# Designing a nanobody against a GatB/YqeY domain

The surface this nanobody covers is a mostly helical patch near the C-terminal end of a GatB/YqeY domain-containing protein from a Caldilineaceae bacterium. Hydrophobic side chains lie there among charged and polar ones.

Target sequence: MSIIILRERMSQDLRTAMKHRDKVAVSLLRTLMATLDNAEAVAVDHANLPKVPTTERYEVARKELTPDEIQQLLERELADRQCTRNEYVALGLTEEVTRLETEIELIAAYL

Starting nanobody: QVQLQESGGGLVQAGGSLRLSCAASGRTLIILTMGWFRQAPGTEREFVAAINLLGITTYYADSVKGRFTISIDKAKNTVYLQMNSLKPEDTAVYYCAAGYRLRGASDYVYWGQGTQVTVSS

Co-folded model of the target and the binder:
């Protein structure tokens, strides 16, 4: 799935979650979209800059995430929440386990 | 990033039993579903059984309900398929699969190499 299509889906899902006052979904979607934004914020790679002195100005380019990078990012978010869920199961924190299961299922819908 | 290894296939007479195993290794925390598919020569790969790792919910194809049981040992990251009352039509290569959703084969990202099950009349 391309980053453009993914952002459109997440934006629509966020609007739907806000209309239904689904606090867990709103919080998760905002977190995921911020994570995508941070991952796409690309500093200019110094190895790619011209090595010859120049007076030309350089613009910092944003790099689009590839489908593989998107999958790895979402898998990391899912794995982190599974790890926390396993800890909370051991502690008997049932309400937190339910929230994490909801978040995990929402992330999985984009994979 | 996830590897699946099947074992336990073989030759068995109709009415007999086999237990298949599938050990998962690598980044197993990204897996929400594990399941079994099978493929006989000249046919499409078909769903057999799956287990949801969050709620330990099981799902079966109608053709195997009541005869096959899927289970998991979470400590070993190993899924089992207990196959009882085997019939010649169960003859196939059985594939272990892992993914994020319980639906069809397209939702499973990681696949094993397969193990042959042959049920003789």
């Amino acid at each position: 799935m391309s980053i453009i299509i993914l952002r459109e889906r997440m934006s629509q899902d966020l609007r739907t979650a806000m209309k239904h006052r689904d606090k867990v979904a709103v919080s998760l979607l905002r977190t995921l979209m911020a994570t995508l934004d941070n991952a796409e914020a690309v500093a200019v790679d110094h190895a790619n800059l011209p090595k010859v002195p120049t007076t030309e100005r350089y613009e910092v380019a944003r790099k689009e995430l590839t489908p593989d990078e998107i999958q790895q990012l979402l898998e990391r978010e899912l794995a982190d929440r599974q790890c926390t869920r396993n800890e909370y199961v051991a502690l008997g924190l049932t309400e937190e386990v339910t929230r994490l299961e909801t978040e995990i299922e929402l992330i999985a819908a984009y994979l | 990033q996830v590897q699946l290894q099947e074992s336990g296939g073989g030759l068995v007479q109709a009415g007999g039993s086999l237990r298949l195993s599938c050990a998962a290794s690598g980044r197993t925390l990204i897996i929400l579903t594990m399941g079994w598919f099978r493929q006989a020569p000249g046919t499409e790969r078909e769903f057999v059984a799956a287990i949801n790792l969050l709620g330990i919910t099981t799902y079966y194809a109608d053709s195997v309900k009541g005869r096959f049981t899927i289970s998991i040992d979470k400590a070993k990251n190993t899924v089992y398929l207990q196959m009882n009352s085997l019939k010649p039509e169960d003859t196939a290569v059985y594939y272990c699969a892992a993914g994020y959703r319980l639906r069809g084969a397209s939702d499973y990202v990681y696949w094993g190499q397969g193990t042959q099950v042959t049920v003789s009349s």

At the start, the binder's CDR1 loop lays Leu29, Ile30 and Leu32 against target Glu75, Leu78, Ala79, Gln82 and Ile104. Leu54 in CDR2 meets target Arg85 and Ile104, while Tyr100 and Arg101 in CDR3 reach target Glu75, Ala108 and Leu111. Numbering runs sequentially along each chain and follows no antibody scheme. Every structure and binding outcome here is predicted, not measured.

1. The binder bearing Gly55Arg is predicted to engage the target more tightly than the starting design does. Glycine at this CDR2 position makes no lasting contact, whereas arginine forms salt bridges with target Glu101 and Glu105. A long, positive side chain appears well suited to two acids one helical turn apart. The change is kept.

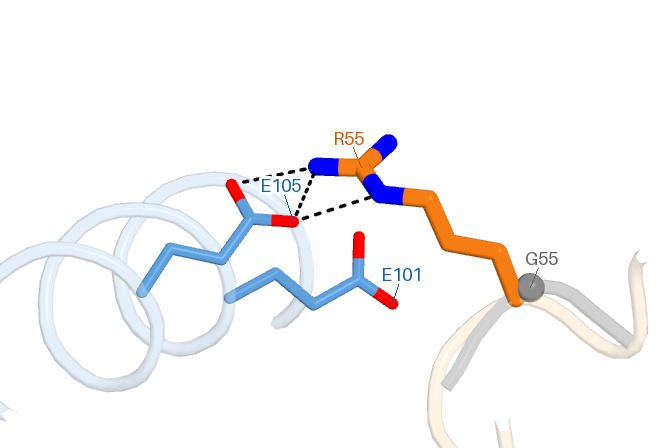
Gly55Arg beside target Glu101 and Glu105, with the old side chain gray, the new one orange and target residues blue. In every panel, a dashed line is a polar contact in that particular model; some don't hold up in repeat predictions, and the text doesn't count them.

2. With Leu29Val/Leu54Trp/Tyr100Thr, modelled binding drops sharply below the best design so far. No reliable bound arrangement emerges. Tryptophan may crowd the space by target Arg85 and Ile104, and threonine may be too short to replace tyrosine against target Glu75 and Leu111, but the three effects cannot be separated.

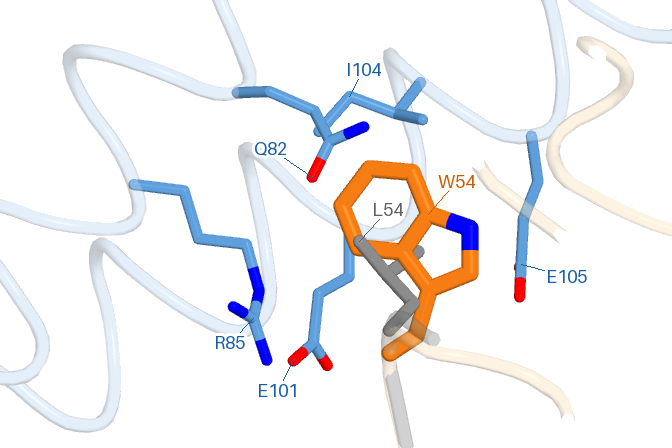
Leu54Trp laid onto the earlier design's pose, near target Arg85, Glu101 and Ile104.

3. Leu32Thr/Leu54Met/Tyr100Phe leaves predicted binding about the same. Threonine touches target Leu78 but gives up Gln82 and Ile104, while methionine keeps leucine's contacts and adds target Glu105. Phenylalanine loses the hydrogen bond to target Glu75 but gains packing against Leu78 and Ala108. Gains and losses may cancel, and the changes are not kept.

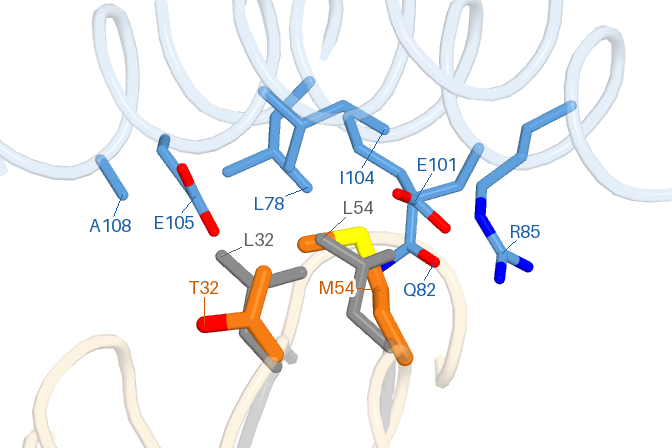
Leu54Met and Leu32Thr with target Leu78, Gln82, Arg85 and Ile104.

4. The binder carrying Ala105Glu/Asp107Gly/Tyr110Phe outperforms the best design so far in predicted binding. Binder positions 105 and 107 make no steady contact before or after, and phenylalanine only grazes target Glu75, to which tyrosine made a hydrogen bond. The contacts do not explain the gain. All three CDR3 changes are carried forward.

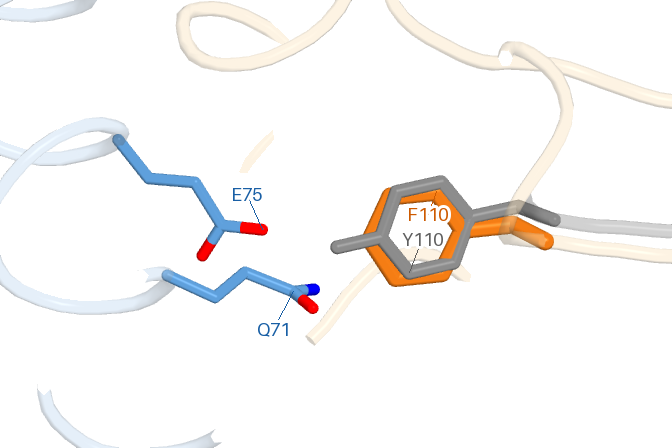
Tyr110Phe near target Gln71 and Glu75.

5. The binder bearing Thr33Ser/Glu105Gly/Gly107Asp is expected to hold the target less tightly than the best design so far. None of these positions contacts the target steadily in either form. Elsewhere, binder Leu29 trades its backbone hydrogen bond to target Gln82 for packing, and Ile31 and Leu32 lose their hold on that residue, suggesting an indirect shift in CDR1.

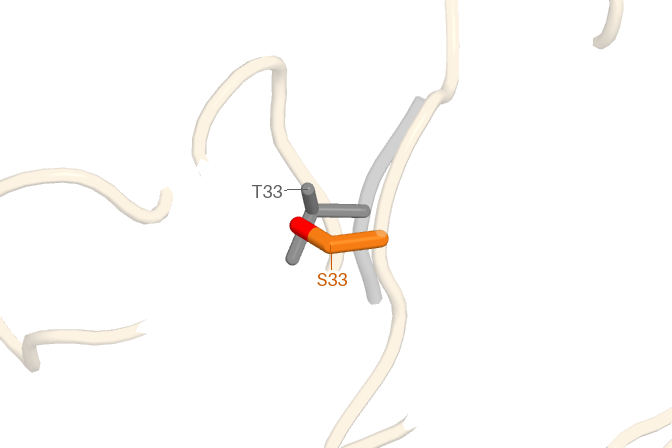
Thr33Ser, with no target residue close enough to draw.

6. With Leu32Phe, binding drops in the model. The ring sits against the same target residues as leucine, Leu78, Gln82 and Ile104, and binder Leu29 gains packing on Gln82. These contacts offer no clear reason for the decline, and the variant is set aside.

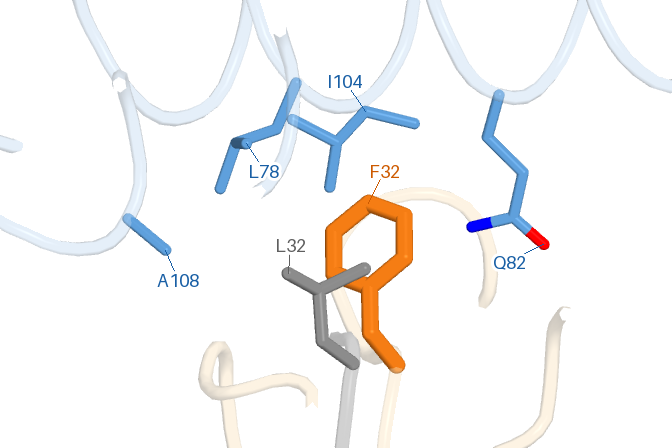
Leu32Phe among target Leu78, Gln82, Ile104 and Ala108.

7. Ile31Leu makes predicted binding essentially no different. Binder positions 31 and 29 lose their backbone hydrogen bonds to target Gln82, and Leu32 loses its packing there. New packing, of binder Leu29 on Gln82 and Tyr100 on target Leu78, may compensate. Isoleucine stays.

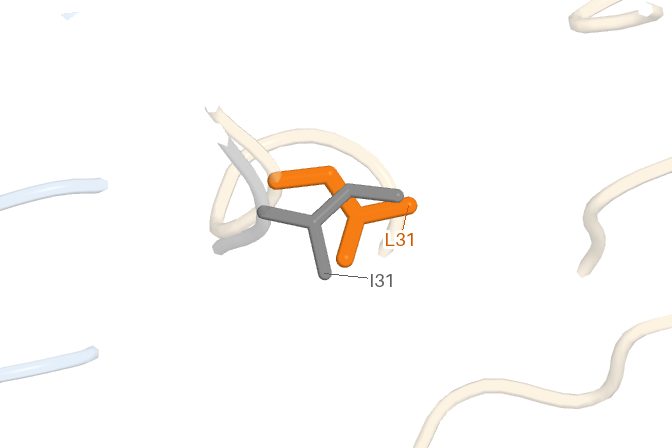
Ile31Leu, with no target residue within drawing range.

8. The binder carrying Ile30Ala/Leu54Met/Arg55Lys underperforms the best design so far in computed binding. Alanine still touches target Glu75. Methionine packs more widely but loses the backbone hydrogen bond to target Arg85, and lysine pairs only with target Glu105, where arginine also held Glu101. CDR1's backbone bonds to target Gln82 disappear too, so the cost may lie in these polar links collectively.

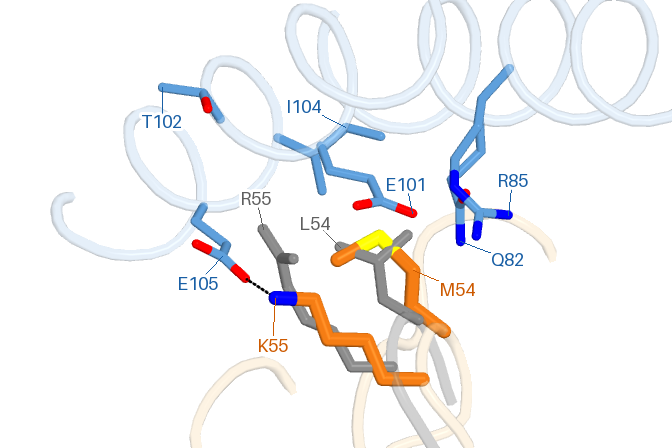
Leu54Met and Arg55Lys facing target Arg85, Glu101, Ile104 and Glu105.

9. The binder bearing Leu54Val/Arg55Asn/Tyr100Phe is predicted to engage far less tightly than the best design so far, and cannot be placed with confidence. Neutral asparagine cannot form arginine's salt bridges, and valine has less reach toward target Arg85 and Ile104. Since Tyr100Phe is tolerated in variant 3, the CDR2 changes are the likelier cause.

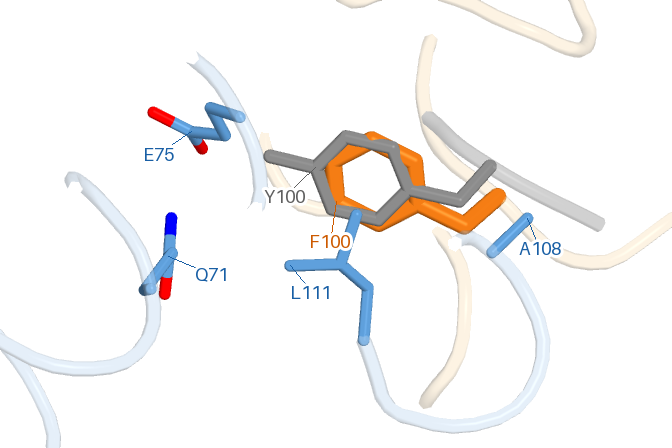
Tyr100Phe overlaid on the earlier pose, near target Gln71, Glu75 and Leu111.

10. With Ile31Ala/Arg101Ser/Phe110Asp, modelled binding falls steeply, leaving no dependable complex. Serine is probably too short for arginine's hydrogen bonds to the backbone of target Ala108 and Leu111, and aspartate could bring a repelling charge near target Glu75. Trimming binder Ile31 may also disturb its backbone bond to target Gln82.

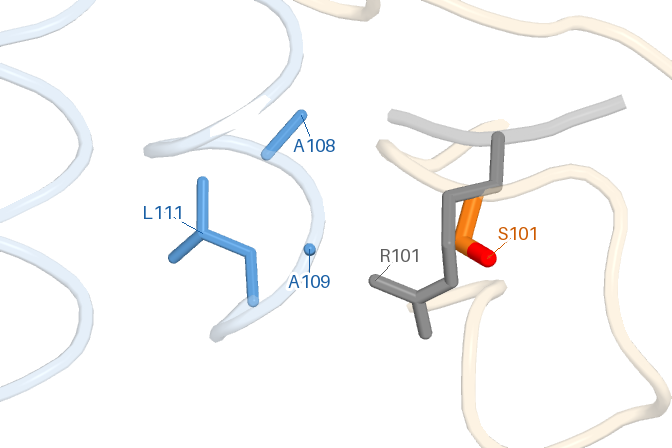
Arg101Ser beside target Ala108, Ala109 and Leu111.

11. Leu29His/Arg55Asn/Tyr100Phe makes predicted binding much weaker, and the binder's placement becomes uncertain. As in variant 9, the charge facing target Glu101 and Glu105 is removed together with the hydroxyl that bonds to target Glu75. Histidine also puts a polar ring where leucine rests on target Ala79. Any of these could contribute.

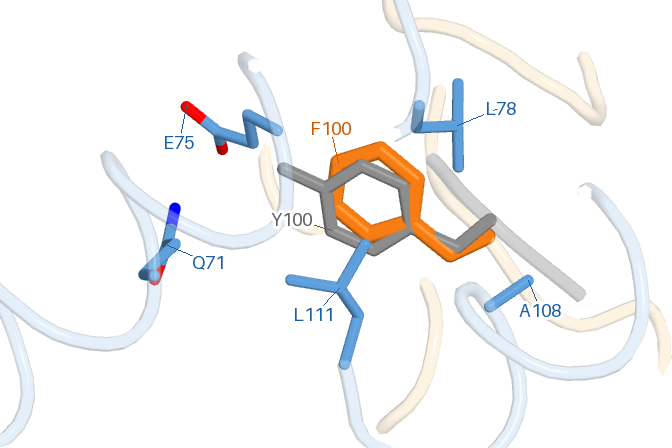
Tyr100Phe superimposed on the earlier pose, with target Glu75, Leu78 and Leu111.

12. The binder carrying Leu29Phe/Tyr100Ile/Phe110Tyr falls far short of the best design so far in predicted binding, with no convincing docked structure. Tyrosine at binder position 110 is compatible with earlier complexes. Suspicion therefore falls on the added bulk beside target Ala79 and the loss of the aromatic ring against target Glu75 and Leu111.

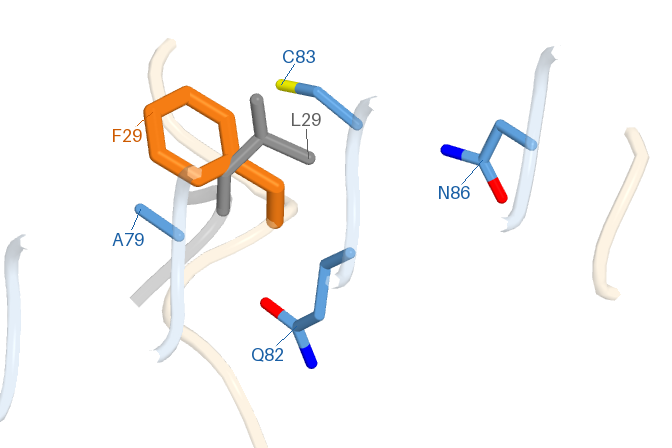
Leu29Phe near target Ala79, Gln82, Cys83 and Asn86.

13. The binder bearing Leu32Phe/Leu54Pro/Val109Leu is expected to bind far less tightly than the best design so far. Its new contacts cannot be assigned reliably. Proline restricts the backbone at a position that hydrogen-bonds to target Arg85, so it plausibly distorts CDR2, though it is not tested alone. Binder Val109 only brushes target Gln71 beforehand.

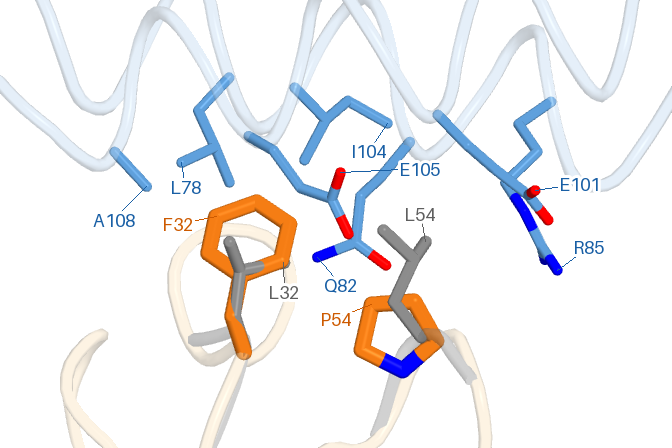
Leu32Phe and Leu54Pro laid onto the earlier pose, with target Leu78, Arg85 and Ile104.

14. With Ile31Pro/Tyr100Arg/Arg101Glu, computed binding drops heavily, and no trustworthy pose results. Proline may reshape the CDR1 backbone beside target Gln82, and arginine is a doubtful substitute for tyrosine's ring against target Leu111. Glutamate's side chain cannot donate the hydrogen bonds that binder Arg101 offers the target backbone.

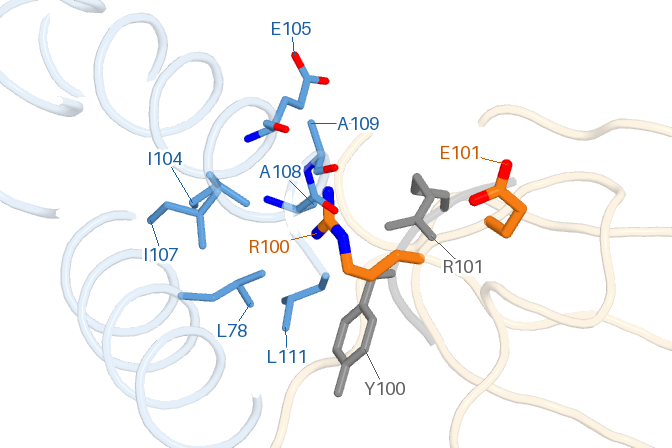
Tyr100Arg and Arg101Glu overlaid on the earlier pose, near target Leu78, Ala108 and Leu111.

15. Arg101Asn makes no appreciable difference to predicted binding. Asparagine scarcely reaches target Ala108 and Leu111, losing arginine's hydrogen bonds to their backbone, and binder Leu29 loses its bond to target Gln82. These links seem dispensable here, so losing arginine's bonds is unlikely to explain variants 10 and 14 by itself. Arginine is retained.

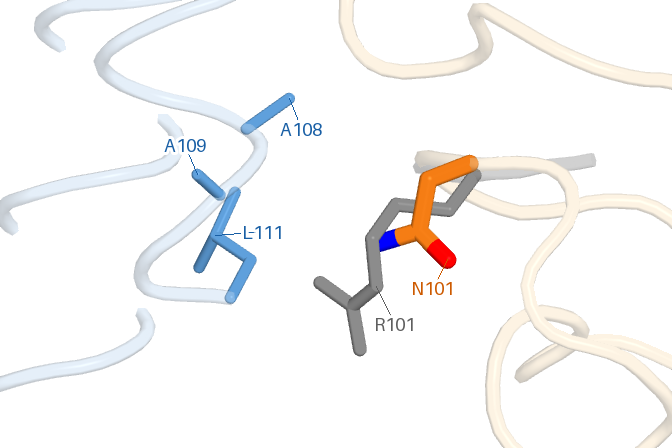
Arg101Asn next to target Ala108, Ala109 and Leu111.

16. The binder carrying Leu32Phe/Arg103Asp/Val109Ala outperforms the best design so far in modelled binding. Phenylalanine keeps leucine's target partners, Leu78, Gln82 and Ile104, while neither new CDR3 residue makes steady contact. CDR1's backbone bonds to Gln82 give way to new packing: binder Leu29 on target Gln82, Ile30 on Ala79 and Tyr100 on Leu78. Because Leu32Phe alone fares worse, the gain appears to need one or both CDR3 changes, perhaps through reseating of the loops. All three are kept.

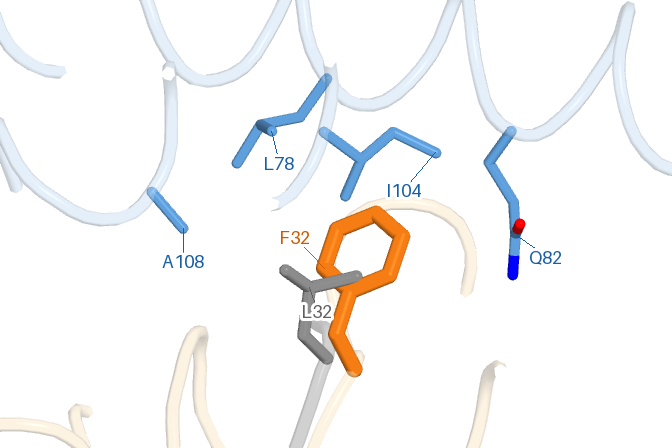
Leu32Phe with target Leu78, Gln82, Ile104 and Ala108.

17. The binder bearing Thr57Ser is predicted to engage the target about as tightly as the best design so far. Neither residue makes a persistent contact from this CDR2 position, so the lost methyl group probably matters little. Threonine stays.

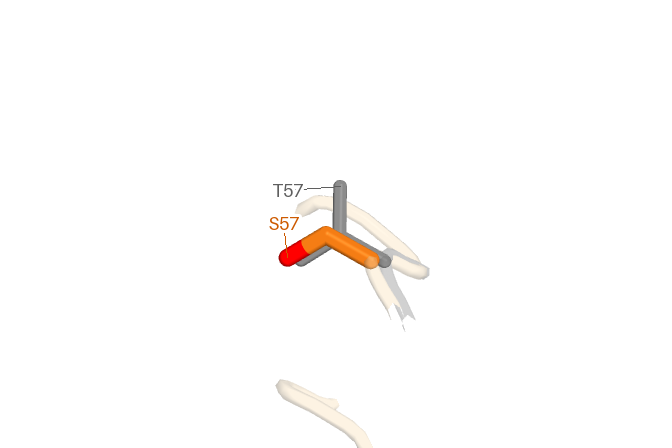
Thr57Ser, with no target residue near enough to show.

18. With Ile31Leu, modelled binding now drops sharply. A faint contact with target Gln82 disappears, and binder Arg101 stops packing against target Ala108. Such small differences do not account for so large a fall. The same change is neutral in variant 7, which suggests that its effect depends on the changes adopted in variant 16.

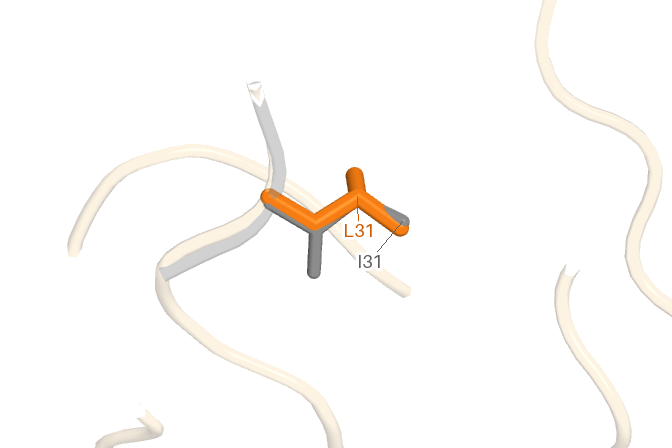
Ile31Leu, with no target residue close enough to appear.

19. Leu29Phe/Phe32Val/Leu54Arg makes predicted binding much weaker, with no well-defined complex. Valine may leave a gap over target Leu78 and Ile104, phenylalanine may crowd target Ala79 and Gln82, and arginine would place a positive charge beside target Arg85. Their individual costs are unknown.

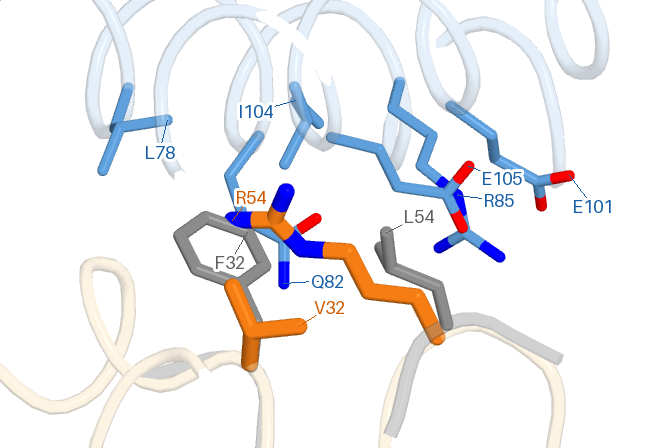
Leu54Arg and Phe32Val laid onto the earlier pose, near target Leu78, Arg85 and Ile104.

The best design overall is variant 16, which carries Leu32Phe/Gly55Arg/Arg103Asp/Ala105Glu/Asp107Gly/Val109Ala/Tyr110Phe. It is predicted to bind far better than the starting nanobody, with moderate confidence in the modelled interface.

Final nanobody: QVQLQESGGGLVQAGGSLRLSCAASGRTLIIFTMGWFRQAPGTEREFVAAINLLRITTYYADSVKGRFTISIDKAKNTVYLQMNSLKPEDTAVYYCAAGYRLDGESGYAFWGQGTQVTVSS

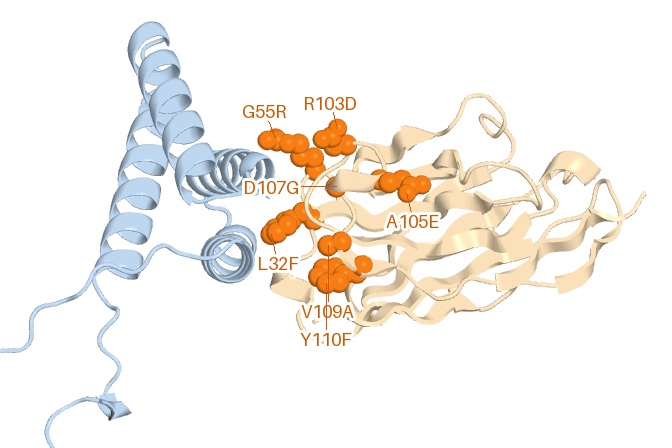
The whole final complex, with the target pale blue, the binder pale orange and side chains that differ from the start as orange spheres.

For this target, the predictions favor a hydrophobic center with complementary charges around it. Binder Leu29 and Ile30 cover target Glu75, Ala79 and Gln82, and Phe32 rests on target Leu78, Gln82 and Ile104, although that ring is favored only alongside its CDR3 companions. Binder position 54 suits leucine, or possibly methionine, against target Arg85 and Ile104. Position 100 suits an aromatic ring, with tyrosine adding hydrogen bonds to target Gln71 and Glu75.

The clearest single predicted gain is arginine at binder position 55, bridging target Glu101 and Glu105. Binder Arg27 forms another salt bridge with target Glu75, while Arg101 appears more replaceable. The predictions argue against shortening or neutralizing binder Arg55, replacing Leu29, removing the ring at position 100, or putting tryptophan, valine, proline or arginine at 54, though all of that evidence comes from combined changes. They also favor keeping Ile31 and judging each change in its current setting, since even residues with little target contact can shift the outcome.